Variants of a nanobody against a DUF86 domain-containing protein

The target is a DUF86 domain-containing protein from Actinomycetes: MRTDAELAREALAHLDILRAHLDRGDYSDVLISDAVNMRLAAAIEVIERTSDDFRERAFGDRWKDIWSTRNRIAHGYAAVDGTILRATIENDLPAFESALRILLT

The starting nanobody, numbered sequentially along its chain: EVQLVESGGGLVQAGGSLRLSCAASDFIFVYSPMGWYRQAPGKQRVVVASIDHAGSTNYPDSVKGRFTISRDNAKNTVYLQMNSLKPEDTAVYYCAKRKFKDGRPLHWGQGTQVTVSS

The predicted pose of the binder on its target:
């Protein structure tokens, strides 16, 4: 099946597409934020399929909060607080990406 | 709408230094590649420094070793440190938000004048 490294690269590909969406408009535009949120959730879902060891090495105790973000997107589409998700994208997503890239080298 | 406000320009003697700042707002700054461009009178606007979201930088040979781009994501600010300035560096300097996909400039600031006297 797909290795942890292959899954991590797939997650990073979703993040690249996420950034390409931000080329087209700002997160305050609902069409942009919907597309960005979908890619964020997809990236997290791909990482959920990695081994427990990979997630422990990449994220440690933070994995619970990362998975919670995906659940907020998946289950709260009409009630999702864009302010909280925007802050997550601005403040936390760089560390998520960096952790994946470090383990791929 | 994207806002980029340059500051720090002015008159400086050849051999001197100047630090430009670009305050950014109304977009997700941390993921945007950014750049500094300059336009001398009668010339095309050209890139003098670029920085991507991960902090990787690039410079044309004409300024390499003299100019340094940096970013402070906590302050939504991009900087250009310009050392060993030459009269040929005289130009209006523009901050730009660049496309992630291909790096082409997407939005511009109003510019700040840098004048290097001999």
């Amino acid at each position: 099946m797909r290795t942890d490294a292959e899954l991590a690269r797939e997650a990073l590909a979703h993040l690249d597409i996420l950034r390409a969406h931000l080329d087209r408009g700002d997160y305050s535009d609902v069409l942009i934020s919907d597309a960005v949120n979908m890619r964020l959730a997809a990236a997290i879902e791909v990482i959920e399929r990695t081994s427990d060891d990979f997630r422990e090495r990449a994220f440690g105790d933070r994995w619970k909060d990362i998975w919670s973000t995906r659940n907020r997107i998946a289950h709260g589409y009409a009630a999702v607080d864009g302010t909280i998700l925007r802050a997550t994208i601005e403040n936390d997503l760089p560390a998520f990406e960096s952790a994946l890239r470090i383990l791929l080298t | 709408e994207v806002q980029l406000v340059e500051s720090g320009g002015g008159l400086v003697q050849a051999g001197g230094s100047l630090r430009l700042s670009c305050a950014a707002s109304d977009f997700i700054f941390v993921y945007s590649p950014m750049g500094w461009y300059r336009q001398a009178p009668g010339k095309q606007r050209v890139v003098v420094a670029s920085i991507d979201h991960a902090g990787s930088t690039n410079y044309p040979d004409s300024v390499k070793g003299r100019f340094t781009i940096s970013r402070d994501n906590a302050k939504n600010t991009v900087y250009l440190q310009m050392n060993s300035l030459k009269p040929e560096d005289t130009a209006v300097y523009y901050c730009a938000k660049r496309k992630f996909k291909d790096g082409r400039p997407l939005h511009w600031g109003q510019g700040t004048q840098v004048t290097v006297s001999s």

All structures and binding outcomes here are computational predictions, and none has been measured.

What happens with Lys101Arg in the binder's CDR3? The change is predicted to be deleterious. Lys101 makes a backbone hydrogen bond to target Asp23, while the arginine variant cannot be placed reliably on the target, leaving the loss unexplained. The starting sequence remains the working design.

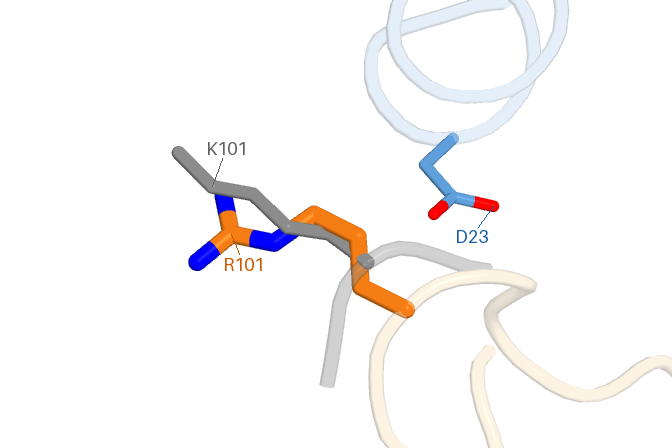
Lys101Arg beside target Asp23, with the old side chain gray, the new one orange and the target blue. Each close-up shows one of several predicted models, with close polar atoms joined by dashes; the text goes by what most predictions agree on, which may be fewer bonds.

How does nearby Lys99Asn fare? It comes out behind in the prediction and is dropped. Lys99 rests against target Asp23, and the variant yields no trustworthy model. Losing a positive charge beside that acidic residue may be the cost.

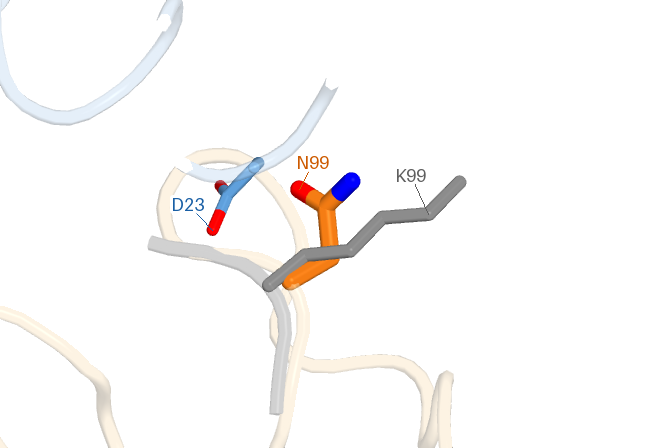
Lys99Asn beside target Asp23.

What does Tyr31Leu do in CDR1? Predicted binding is much stronger, and the change enters the working design. Tyrosine contacts target Arg19, Ile89, Leu93 and Pro94 and hydrogen-bonds to the Ile89 backbone. Leucine gives up that bond and Pro94, keeps the other packing and adds target Leu22, while binder Val30 picks up Pro94. A smaller aliphatic side chain seems to fit this largely hydrophobic patch better.

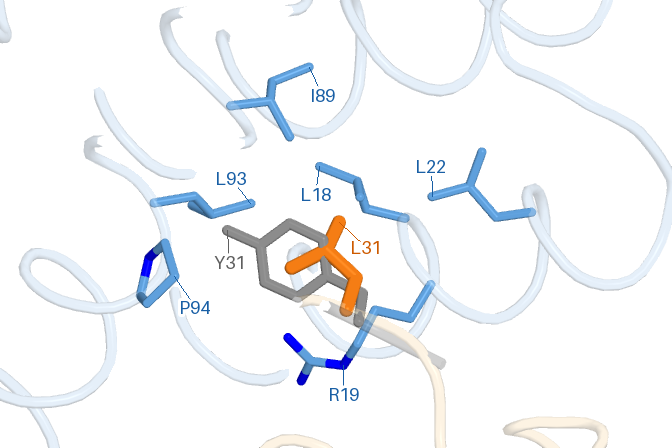
Tyr31Leu among target Leu18, Arg19, Leu22, Ile89, Leu93 and Pro94.

Does His53Tyr in CDR2 help or hurt? The predicted effect is negative, so histidine stays. It lies against target Arg19 and hydrogen-bonds to target Glu97. Tyrosine preserves both interactions, packs against Glu97 and adds a hydrogen bond to target Arg101. These richer contacts do not explain the result.

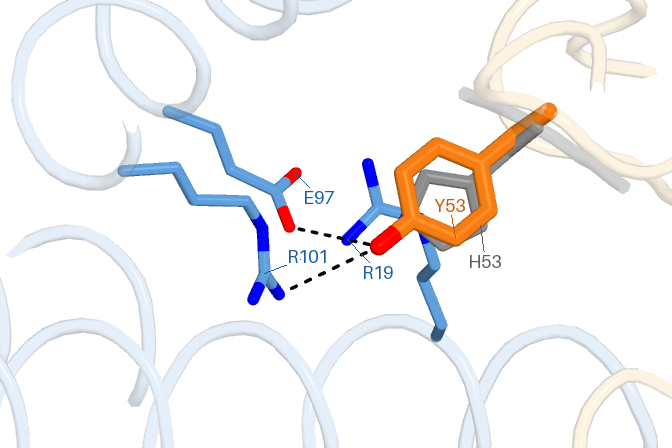
His53Tyr with target Arg19, Glu97 and Arg101.

Back in CDR3, what about Lys101Leu? Predicted binding is weaker, and lysine is kept. The backbone hydrogen bond to target Asp23 survives, and leucine also reaches target Ala20. Lost charge cannot be the whole story at this position, since arginine also falls behind.

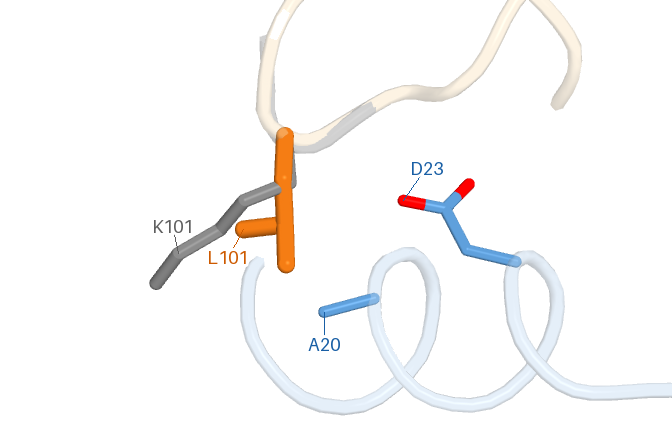
Lys101Leu with target Ala20 and Asp23.

What if Val30Ser puts a hydroxyl in CDR1? The variant comes out behind in the prediction and is set aside. Valine sits against target Glu90 and Pro94. Serine instead hydrogen-bonds to the Glu90 backbone, leaving Pro94 to binder Leu31. The new bond apparently does not repay the loss of valine's nonpolar packing.

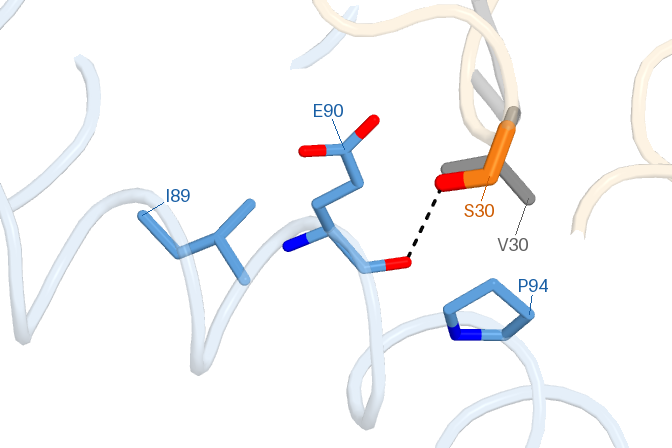
Val30Ser with target Ile89, Glu90 and Pro94.

How does Leu31Phe compare with the working design? It is predicted to be strongly deleterious, so leucine stays. Leu31 nestles among target Arg19, Leu22, Ile89 and Leu93, whereas the variant has no dependable placement. Taken with tyrosine, this suggests that an aromatic ring is too bulky or rigid for the site.

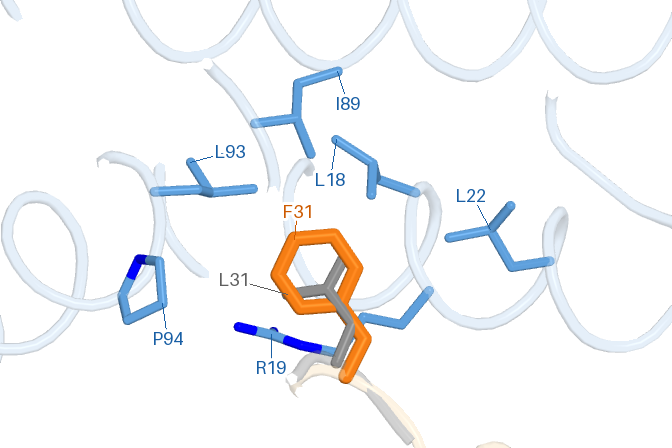
Leu31Phe among target Leu18, Arg19, Leu22, Ile89, Leu93 and Pro94.

What follows from Lys97Trp at the base of CDR3? Predicted binding is much weaker, and the change is dropped. Lys97 only grazes target Leu22, and the tryptophan complex is too uncertain to interpret. So faint a contact explains little, though the large ring might disturb the loop's shape.

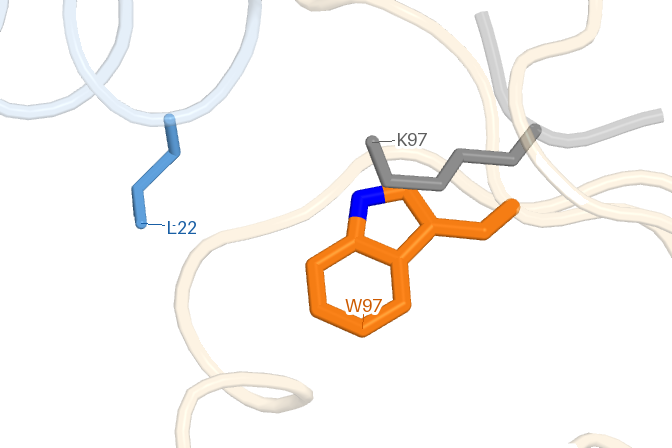
Lys97Trp near target Leu22.

Where does Lys99Tyr land? It falls behind in the prediction, leaving lysine in place. Tyrosine still meets target Asp23, but binder Leu106 loses its contact with that residue. As with asparagine, the missing positive charge may matter.

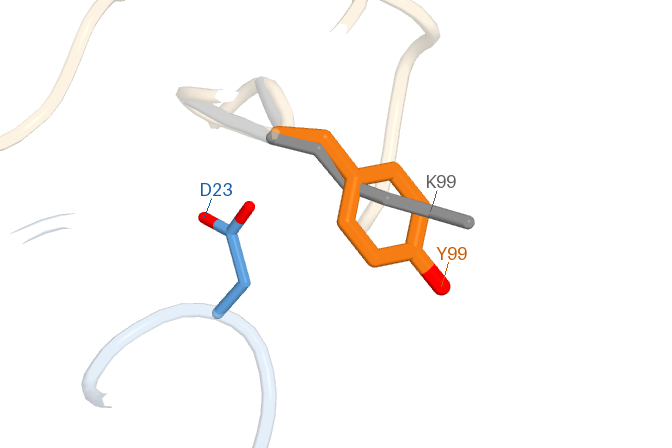
Lys99Tyr beside target Asp23.

And Lys99Arg, at the same position? This change is predicted to be neutral, and the working design keeps lysine. Arginine leans on target Asp23 just as lysine does. With both uncharged replacements behind, the position appears to favor a long, positive side chain.

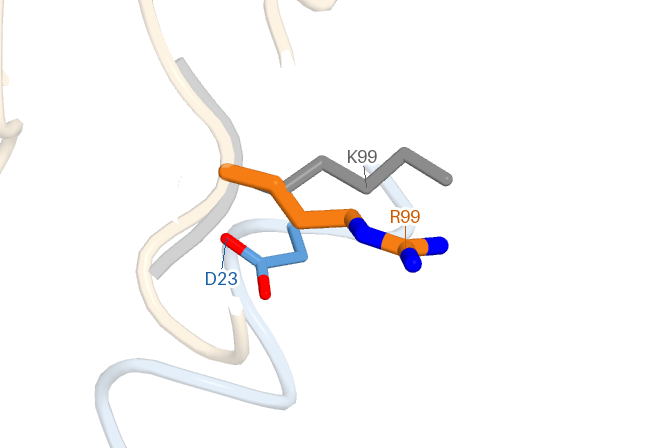
Lys99Arg beside target Asp23.

What is the effect of Phe27Arg in CDR1? The predicted effect is strongly negative, so phenylalanine remains. It only brushes target Asp26, Arg86 and Glu90, while arginine makes a backbone hydrogen bond to Arg86 and a salt bridge with Glu90. However, the nanobody shifts on the target. Its Phe100 gains packing against target Asp23, but its Ile28, Val30 and Leu31 lose target Arg86, Pro94 and Ile89, respectively. That lost CDR1 packing probably outweighs the new polar interactions.

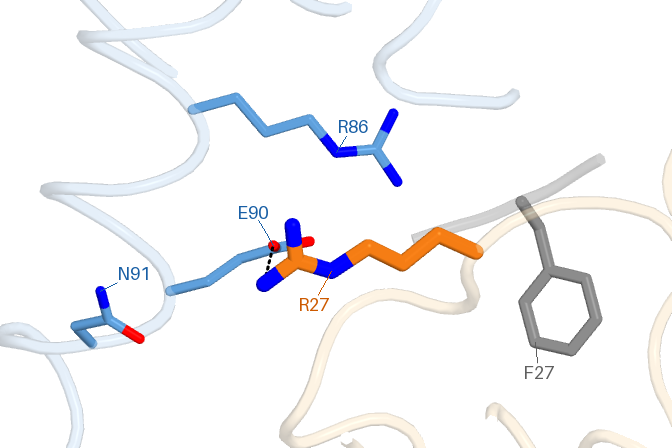
Phe27Arg with target Arg86, Glu90 and Asn91, with the old binder overlaid on the new pose.

Does moving a side-chain branch, as in Ile28Leu, matter? Predicted binding is weaker, and isoleucine is retained. Both versions of this CDR1 residue touch target Tyr27, Arg86 and Glu90, but leucine exchanges target Ile89 for Leu22. Since the isomers are similarly hydrophobic, shape is the likely difference.

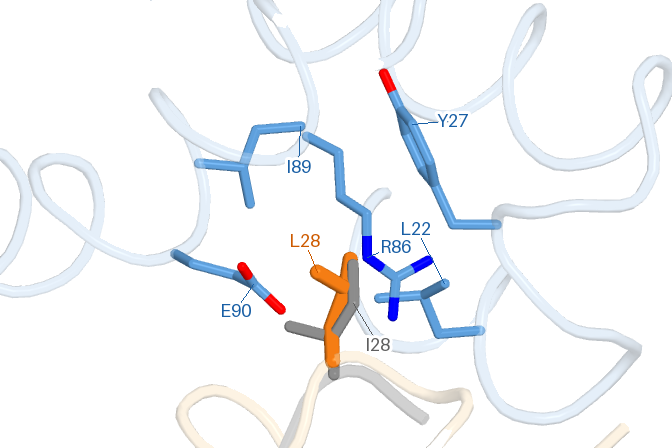
Ile28Leu among target Leu22, Tyr27, Arg86, Ile89 and Glu90.

What comes of Phe100Val in CDR3? It is predicted to be beneficial and joins the working design. Valine loses phenylalanine's contact with target Asp16 but keeps Arg19, Ala20 and the backbone hydrogen bond to Asp23, and now packs against Asp23 too. Binder His53 also gains a hydrogen bond to target Arg19 and packing against target Glu97. The smaller side chain may let both loops settle more snugly.

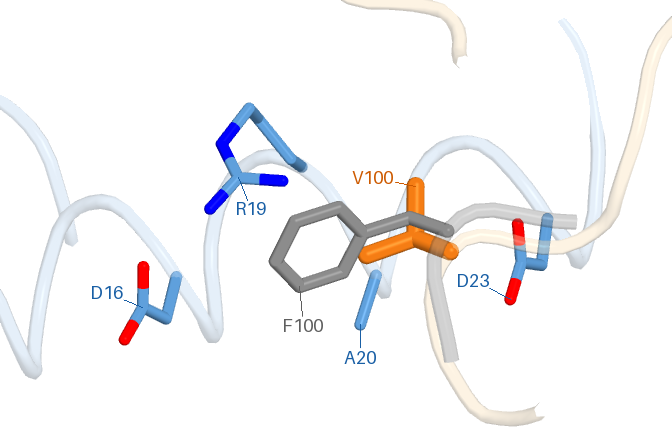
Phe100Val with target Asp16, Arg19, Ala20 and Asp23.

How does the binder respond to Asp26Trp in CDR1? The variant comes out far behind in the prediction and is discarded. The aspartate makes only glancing contact with the target's own Asp26, and tryptophan finds no consistent partner. The contacts do not account for so large a loss.

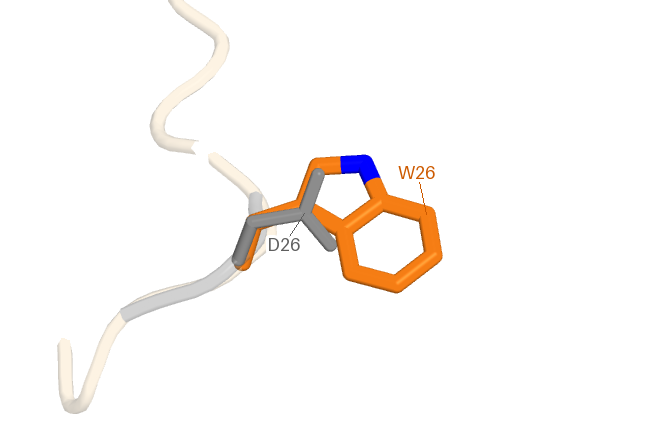
Asp26Trp, with no target residue close enough to be drawn.

What about Ala54Arg in CDR2? It comes out ahead in the prediction and is carried into the working design. Alanine has no lasting contact with the target, whereas arginine reaches target Arg101. This brings like charges together, so the gain is hard to explain, although packing between the long side chains may outweigh the repulsion.

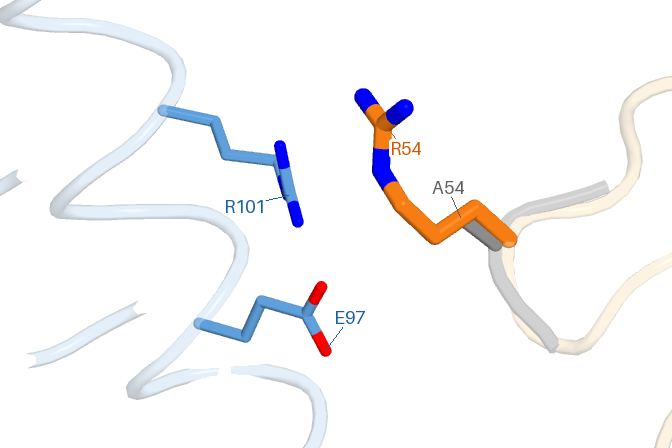
Ala54Arg with target Glu97 and Arg101.

What happens when Arg54Tyr puts an uncharged ring there? The predicted effect is negative, and arginine stays. Tyrosine keeps the contact with target Arg101, adds target Ser98 and removes the like-charge pairing, so the contacts give no clear reason for the preference.

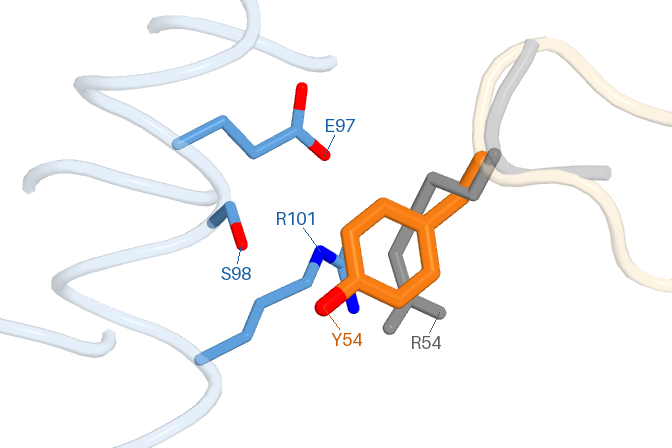
Arg54Tyr with target Glu97, Ser98 and Arg101.

The best design of the series combines Tyr31Leu, Phe100Val and Ala54Arg. Its interface is modelled with confidence, and its predicted binding is much stronger than that of the start.

Its sequence is: EVQLVESGGGLVQAGGSLRLSCAASDFIFVLSPMGWYRQAPGKQRVVVASIDHRGSTNYPDSVKGRFTISRDNAKNTVYLQMNSLKPEDTAVYYCAKRKVKDGRPLHWGQGTQVTVSS

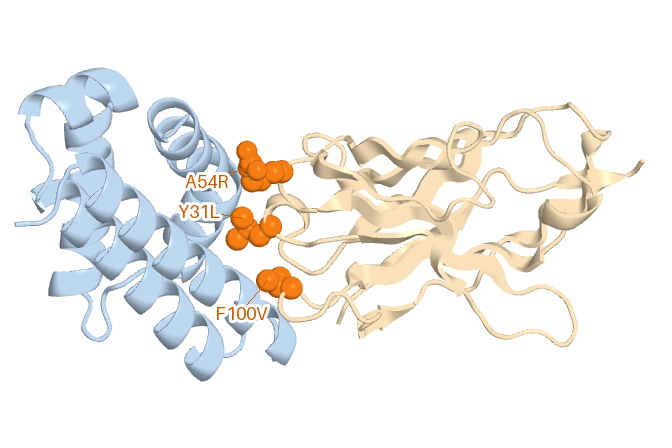
The final complex, with the target pale blue, the binder pale orange and the side chains that differ from the start as orange spheres.

What, then, does this target want from a binder? In CDR1, the predictions favor aliphatic side chains, with Ile28, Val30 and Leu31 covering the helical surface around target Leu22, Ile89, Glu90, Leu93 and Pro94. In CDR3 they favor gathering around target Asp23, with lysine or arginine at 99, a compact valine at 100, lysine at 101, backbone hydrogen bonds from 100 and 101, and packing from Leu106. In CDR2 they favor His53 bonding to target Arg19 and Glu97, and Arg54 lying against target Arg101.

The predictions disfavor aromatic rings at binder positions 31 and 100, tyrosine in place of His53 or Arg54, uncharged residues at 99, serine at 30 and even leucine at 28. They also warn against assuming that marginal positions are free to vary. Tryptophan at binder position 26 or 97 and arginine at 27 each carry a large predicted cost, although the residues they replace hardly meet the target.